Researcher: The target is a TetR/AcrR family transcriptional regulator from Eubacteriales.

Target sequence: MNENDLRVIKTLEAVESSFLDMLEELPFEKITVRELSRRAKINTGTFYLHFQNIDDLHDRLIQVFLDKFIASMDYFPLFLTQPEQFLDKLKDTIHQNLDHCCRLFRHRDMSLSEPYLIKLLTKKIYESCPLENSRENDIRLEAVLTSLLHMNLKYDQECPEIIQKVFSDMIRGLF

Starting minibinder sequence: SVKKLFKLVKKIPNDSPEKRELQRELLEALMKEAKKEGDEELYRRIAFFYLRRAVLGDDDDDDQ

Predicted complex (target, then binder):
């Protein structure tokens, strides 16, 4: 890695850090490239070399978060053998990151990120479990994971234990 | 109370950008207050509703 590559990486980190600070301080619609660039100590031309606009930066930060979120989960081997425990650990992971999710998805339709999240989860399950990579299992995983996301968002405030039971039964029945 | 205010804030119509932004700001304030009171269950209820509004939008899940 040469000095120009290092300088680019440090510039991107400064932009990201400044943007996250501004998300906590300002309404999203008040975040401008000019002010962000000023805080990150770059000119606006440098910002536009990497990002089309504030929305593009936001989307990339969400993807980085989802990558890290999934990578931190070391319990995917439990998915098939102990789905109850898998779902318990997943709930804890979600709860531990809930505040960050709320800040990061401020003014964002999370549904645009759902296909990417399902892709990451599916990959980790295939890597971690003795499950054949087949069209049938692709469909089973998509059905379970998509439903799990939506039902947690809809019912977690009411009956989290019921969600765990329903989905553990579903996983055991499908796989 | 925070719980009573949350019920009222959930009912704010989302028929304009201004009302959606108002609801969002109020939900964020309620989340902060629930955390300050140490009511983790209420905090999670508000936070999941906040995320649900961002993810599911209109009635996609309500039409069952």

Modeller: All structures, and every verdict on how a substitution affects binding, are computed rather than measured.

Researcher: What does F48Y+Y50F do to the binder?

Modeller: It is predicted to improve binding, and this mutant becomes the template, the design that further substitutions are made on. Both positions lie in helix 3. Tyr48 still packs against the target's His95, Leu98 and Leu153, trades Ile94 and Asp156 for Gln157, and adds a hydrogen bond to His95. Phe50 keeps the contact with target Cys102 and also reaches Arg106. Either substitution could be responsible.

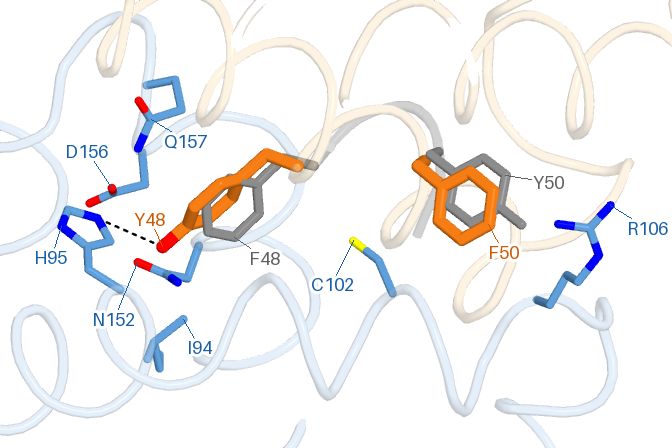
F48Y+Y50F near target His95, Cys102, Arg106 and Gln157, with old side chains gray, new ones orange and target residues blue. Each close-up shows one of several predicted models, with close polar atoms joined by dashes; a bond that most other predictions lack is treated as absent in the text.

Researcher: What about A54R+L56M, at the end of helix 3?

Modeller: Predicted binding is about the same, so the template stays. Ala54 rests against target Phe105, whereas Arg54 contacts Met110 and hydrogen-bonds to the backbone of Arg106, Met110 and Ser111. Met56 touches target His150, as the leucine does. The extra hydrogen bonds bring no evident benefit.

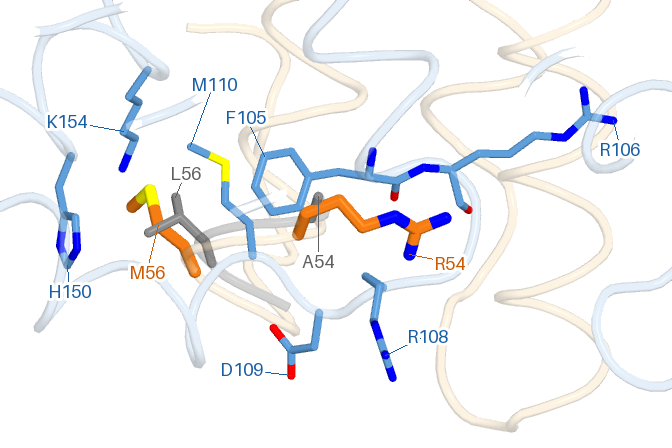
A54R+L56M with target Phe105, Arg106, Met110 and His150.

Researcher: And L51A+A54L, in the same helix?

Modeller: That is a large predicted loss. In the template, Leu51 sits against the target's Cys101, Cys102 and Phe105, and Ala54 also meets Phe105. The mutant cannot be placed reliably on the target. Alanine may leave a hydrophobic gap at 51, or leucine may fit poorly at 54, although size alone is an unlikely problem where arginine is tolerated.

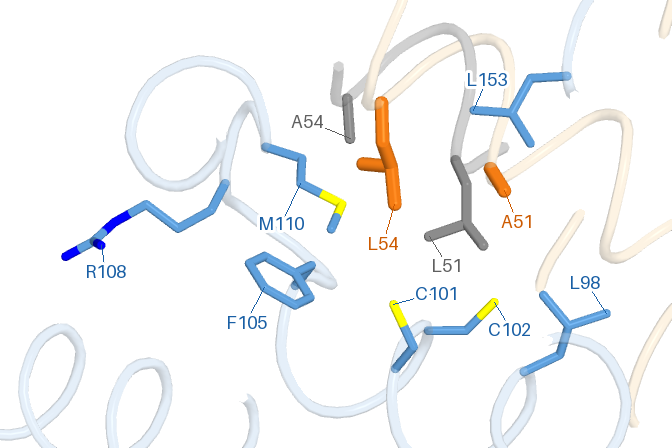
L51A+A54L with target Cys101, Cys102, Phe105 and Met110.

Researcher: How does R24A+Y48F fare?

Modeller: It is predicted to impair binding and is dropped. In helix 2, binder Arg24 lies against target His107, while Ala24 touches Arg106 instead. Phe48 returns to its original packing and loses the hydrogen bond to target His95. That suggests a useful tyrosine hydroxyl, but the alanine may share the blame.

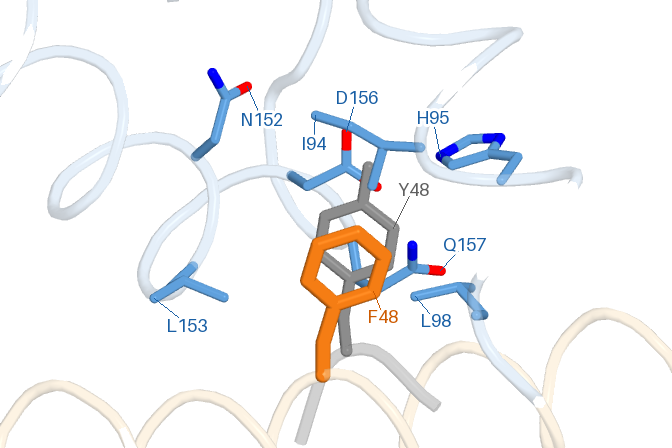
Y48F with target Ile94, His95, Leu98 and Leu153.

Researcher: What happens with E25D+R52T?

Modeller: The pair is predicted to destabilize the complex, so neither is kept. Binder position 25, in helix 2, only grazes target Arg106 with either acid. In helix 3, Arg52 packs against target Leu153 and Lys154, while Thr52 offers a hydrogen bond to the Leu153 backbone. That bond may be a poor exchange for the packing of a long side chain.

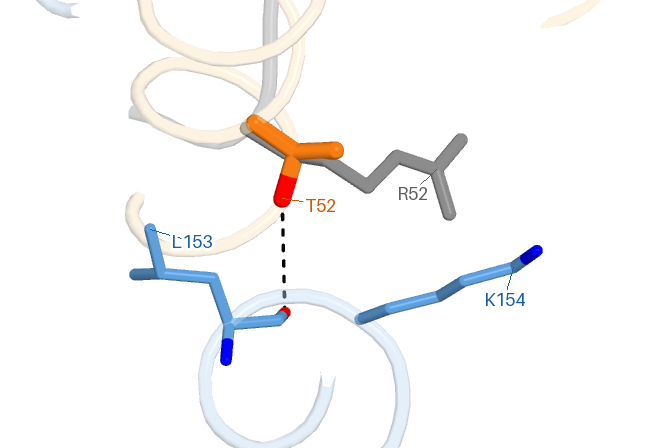
R52T beside target Leu153 and Lys154.

Researcher: What of R45Q+A47W+R52W+G57D?

Modeller: This mutant is predicted to impair binding severely. The template's Arg45, Ala47 and Arg52, all in helix 3, meet target Gln157, Leu98 and the Leu153–Lys154 pair, respectively. Gly57, in the binder's following loop, has no lasting contact. No dependable bound arrangement emerges for the mutant. Crowding by the tryptophans is plausible, but no substitution can be singled out.

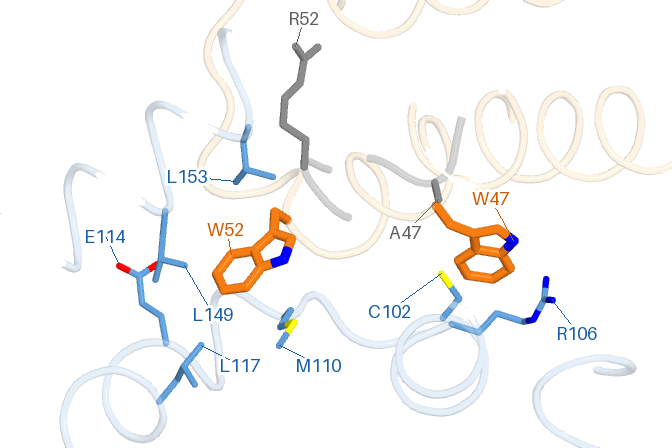
A47W+R52W with target Cys102, Met110, Leu149 and Leu153.

Researcher: And Y43E+F50M, both in helix 3?

Modeller: The predicted loss is again large, and the template stands. Binder Tyr43 hydrogen-bonds to target Asp99, and Phe50 covers target Cys102 and Arg106. The mutant's position is uncertain, so I can only infer that glutamate may repel Asp99, or that flexible methionine replaces a flat ring poorly.

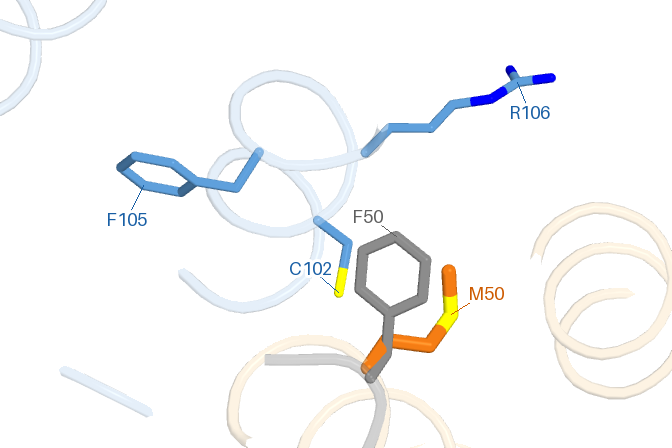
F50M beside target Cys102, Phe105 and Arg106.

Researcher: What does V55Y do alone?

Modeller: It leaves predicted binding essentially unchanged and is not adopted. Val55, late in helix 3, touches target Met110 and Leu153. Tyrosine keeps those, extends to Ser111, Glu114, Leu149 and His150, and hydrogen-bonds to Glu114 and His150. The contacts do not explain why this broader footprint earns nothing.

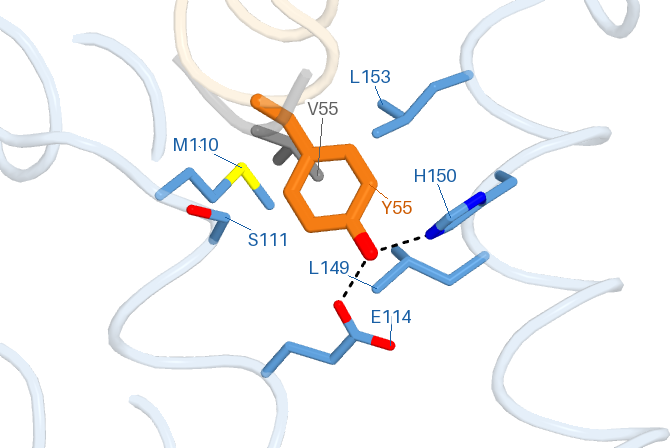
V55Y among target Met110, Glu114, His150 and Leu153.

Researcher: How about E25K+Y48K+L51Q+L56F?

Modeller: Together they are predicted to destabilize the complex greatly, and no trustworthy placement is found. They remove the Tyr48 ring from target His95 and Leu98, and make position 51 polar where leucine meets target Cys101, Cys102 and Phe105. Lost hydrophobic packing is a likely cause, though binder Lys25 near target Arg106, or binder Phe56 near target His150, could contribute.

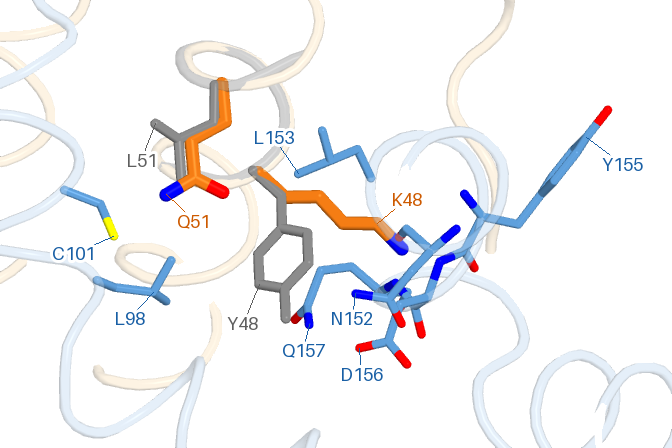
Y48K+L51Q, laid onto the template's pose, with target Leu98, Cys101, Leu153 and Gln157.

Researcher: And R24Y+E28D+L51R+R52H?

Modeller: A large predicted loss rules this one out too. The template's Arg24 touches target His107, its Glu28 forms a salt bridge with target Arg106, and its Leu51 and Arg52 supply packing from helix 3. The mutant's contacts cannot be assigned with confidence. Burying a charge at 51 could be costly, but the other substitutions cloud that reading.

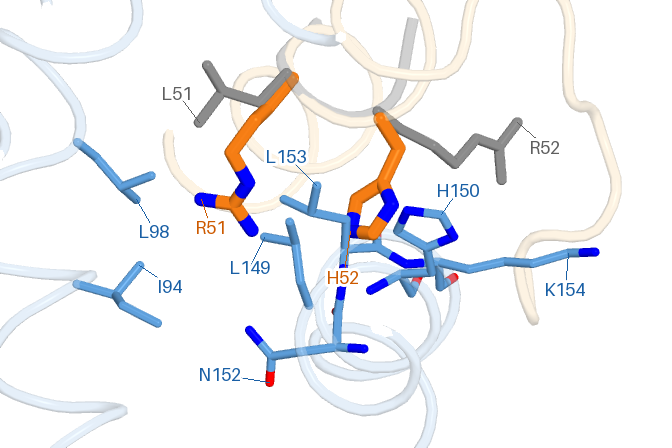
L51R+R52H, superimposed on the template's pose, with target Leu98, Leu153 and Lys154.

Researcher: What comes of A54R+V55Y+L56M+D63S?

Modeller: It is a predicted gain, and all four enter the template. Arg54 gives up alanine's contact with target Phe105 and makes a backbone-to-backbone hydrogen bond with Met110. Tyr55 again spreads beyond valine's reach and hydrogen-bonds to target Glu114, while Met56 touches target Lys154 as well as His150. Binder Leu51 shifts from target Phe105 to Met110, and position 63, in the binder's tail, has no steady contact either way. Since A54R+L56M and V55Y are neutral separately, they may cooperate, though D63S cannot be excluded.

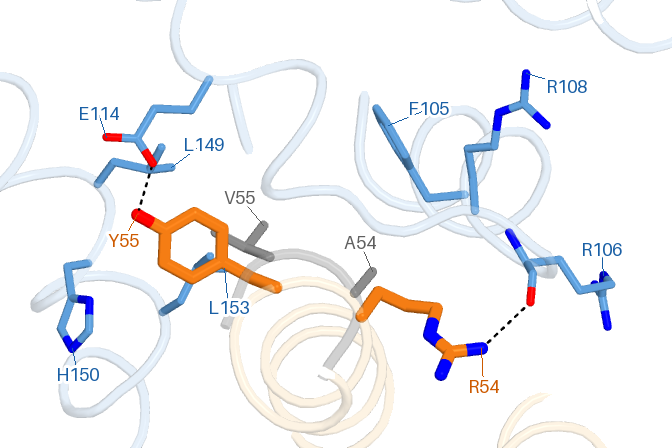
A54R+V55Y with target Phe105, Glu114, Leu149 and His150.

Researcher: What does the reversal M56L do?

Modeller: It is predicted to impair binding, so Met56 stays. Leucine keeps target Lys154 but loses His150, and binder Arg54 loses its backbone bond to target Met110. New contacts elsewhere, including a hydrogen bond from binder Tyr55 to target His150, apparently do not compensate. Unbranched methionine may seat this helix end better alongside Arg54 and Tyr55.

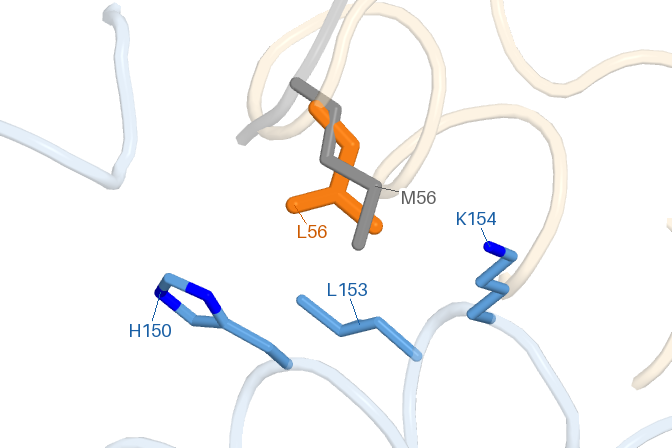
M56L beside target His150, Leu153 and Lys154.

Researcher: And R45Q by itself?

Modeller: The prediction is roughly neutral, and the template keeps Arg45. Either side chain leans on target Gln157, and binder Tyr48 picks up a contact with target Asp156. The positive charge at 45 seems dispensable.

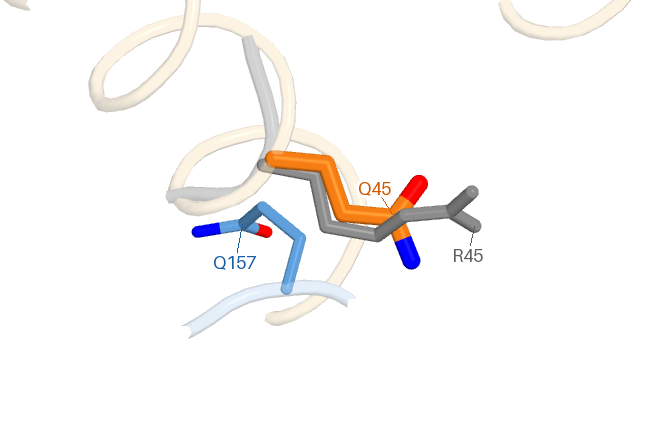
R45Q beside target Gln157.

Researcher: What about Y43W+R44L+R54Y+Y55G?

Modeller: This set is predicted to destabilize the complex severely and is discarded. It alters both ends of helix 3. At one, Tyr43 bonds to target Asp99 and Arg44 lies against target His95 and Leu98; at the other, Arg54 and Tyr55 engage the target around Met110. Glycine removes the ring at 55 and tends to weaken helices, but without a reliable bound model the cause stays open.

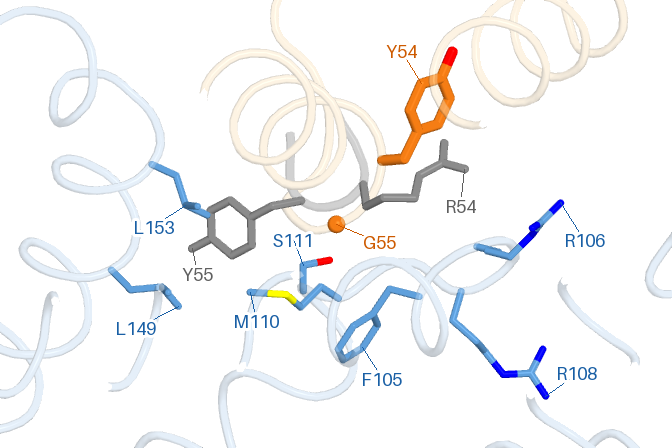
R54Y+Y55G with target Phe105, Met110, Leu149 and Leu153.

Researcher: How does Y55F compare with the template?

Modeller: It gives a predicted loss, so tyrosine remains. Phe55 still touches target Ser111, His150 and Leu153, but loses the Glu114 hydrogen bond and the packing against Met110, Glu114 and Leu149. Binder Met56 also loses target Lys154. Only the hydroxyl differs, so it probably helps position the ring in this template, even though tyrosine offers no advantage over valine in the earlier one.

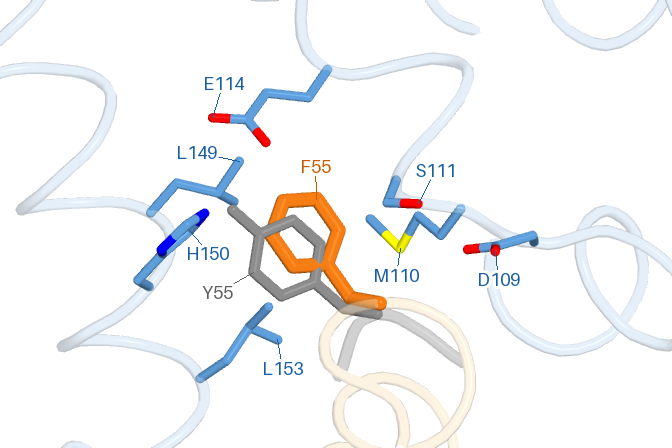
Y55F among target Met110, Ser111, Glu114 and His150.

Researcher: What does E28L+D61E do?

Modeller: It is predicted to stabilize the complex and becomes the template. Leu28, in helix 2, still packs against target Arg106 but cannot make glutamate's salt bridge, which binder Glu25 takes over. Binder Arg54 gains packing against target Arg108 and a salt bridge with Asp109. Position 61, in the binder's tail, has no persistent contact with either acid, which points toward Leu28 without isolating it.

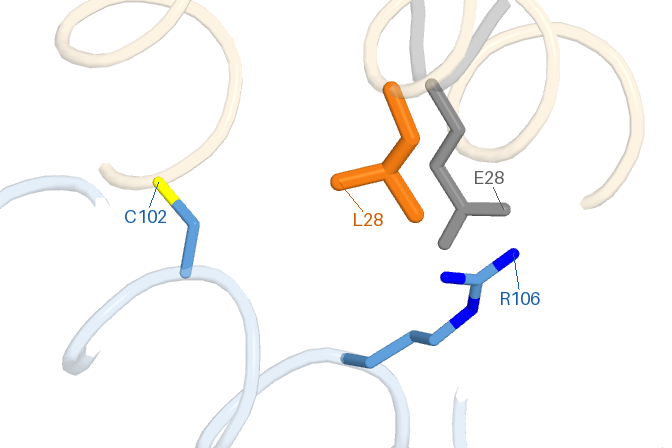
E28L beside target Cys102 and Arg106.

Researcher: And L51E+R52E?

Modeller: Binding is predicted to be badly impaired, leaving the template as it is. Binder Leu51 packs against target Cys101, Cys102 and Met110, and Arg52 against target Leu153 and Lys154. The glutamates yield no convincing complex. Stripping water from a carboxylate to fit that largely nonpolar site at 51 would probably be costly, and losing Arg52 may add to it.

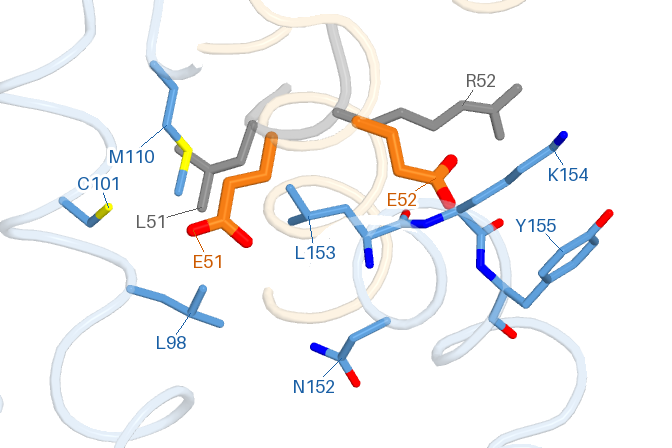
L51E+R52E, laid onto the template's pose, with target Cys101, Met110, Leu153 and Lys154.

Researcher: What happens with L28Y?

Modeller: It is predicted to improve binding and is kept. Where leucine touches only target Arg106, Tyr28 also packs against the target's Glu24, Cys102 and Arg103, and hydrogen-bonds to that glutamate. Binder Lys32 gains a salt bridge with target Asp99, and binder Tyr43 adds contact with target Leu98 and a bond to the Asp99 backbone. A broad ring with a polar tip seems well suited to this partly charged surface.

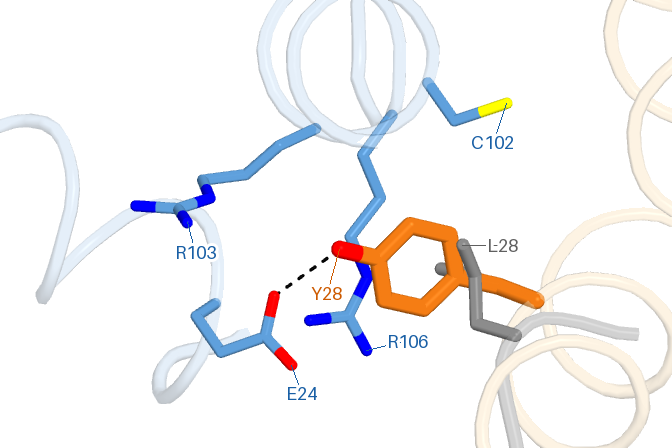
L28Y among target Glu24, Cys102, Arg103 and Arg106.

Researcher: Which design is best overall?

Modeller: That last mutant, a large predicted gain over the start, with a confidently modelled interface. It carries E28Y+F48Y+Y50F+A54R+V55Y+L56M+D61E+D63S.

Final sequence: SVKKLFKLVKKIPNDSPEKRELQRELLYALMKEAKKEGDEELYRRIAYFFLRRRYMGDDDEDSQ

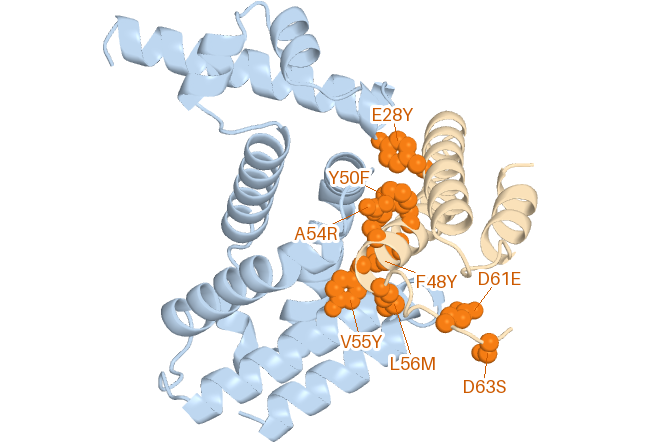
The final complex, with the target pale blue, the binder pale orange and side chains that differ from the start as orange spheres.

Researcher: So what does this target want from a binder?

Modeller: The predictions favor hydrophobic packing from helix 3, bordered by polar contacts. At its centre, binder Phe50 and Leu51 cover the target's Cys101, Cys102, Phe105 and Met110. The binder's Tyr43 and Tyr48 hydrogen-bond to target Asp99 and His95, respectively, while its long Arg52 lies against target Leu153 and Lys154 and its Arg54 engages the target loop around Asp109.

The clearest evidence, from single substitutions, favors tyrosine at 28 reaching target Glu24 and, with Arg54 present, tyrosine at 55 reaching target Glu114 alongside methionine at 56. Binder Glu25, Lys32 and Lys35 supply charges complementary to target Arg106 and Asp99, while position 45 accepts glutamine as readily as arginine.

The predictions argue against small, polar or charged residues at 51, and against replacing Tyr43, Tyr48 or Arg52, though all those warnings come from combined substitutions. Extra contacts alone do not ensure a predicted gain, so each side chain is best judged together with its neighbours.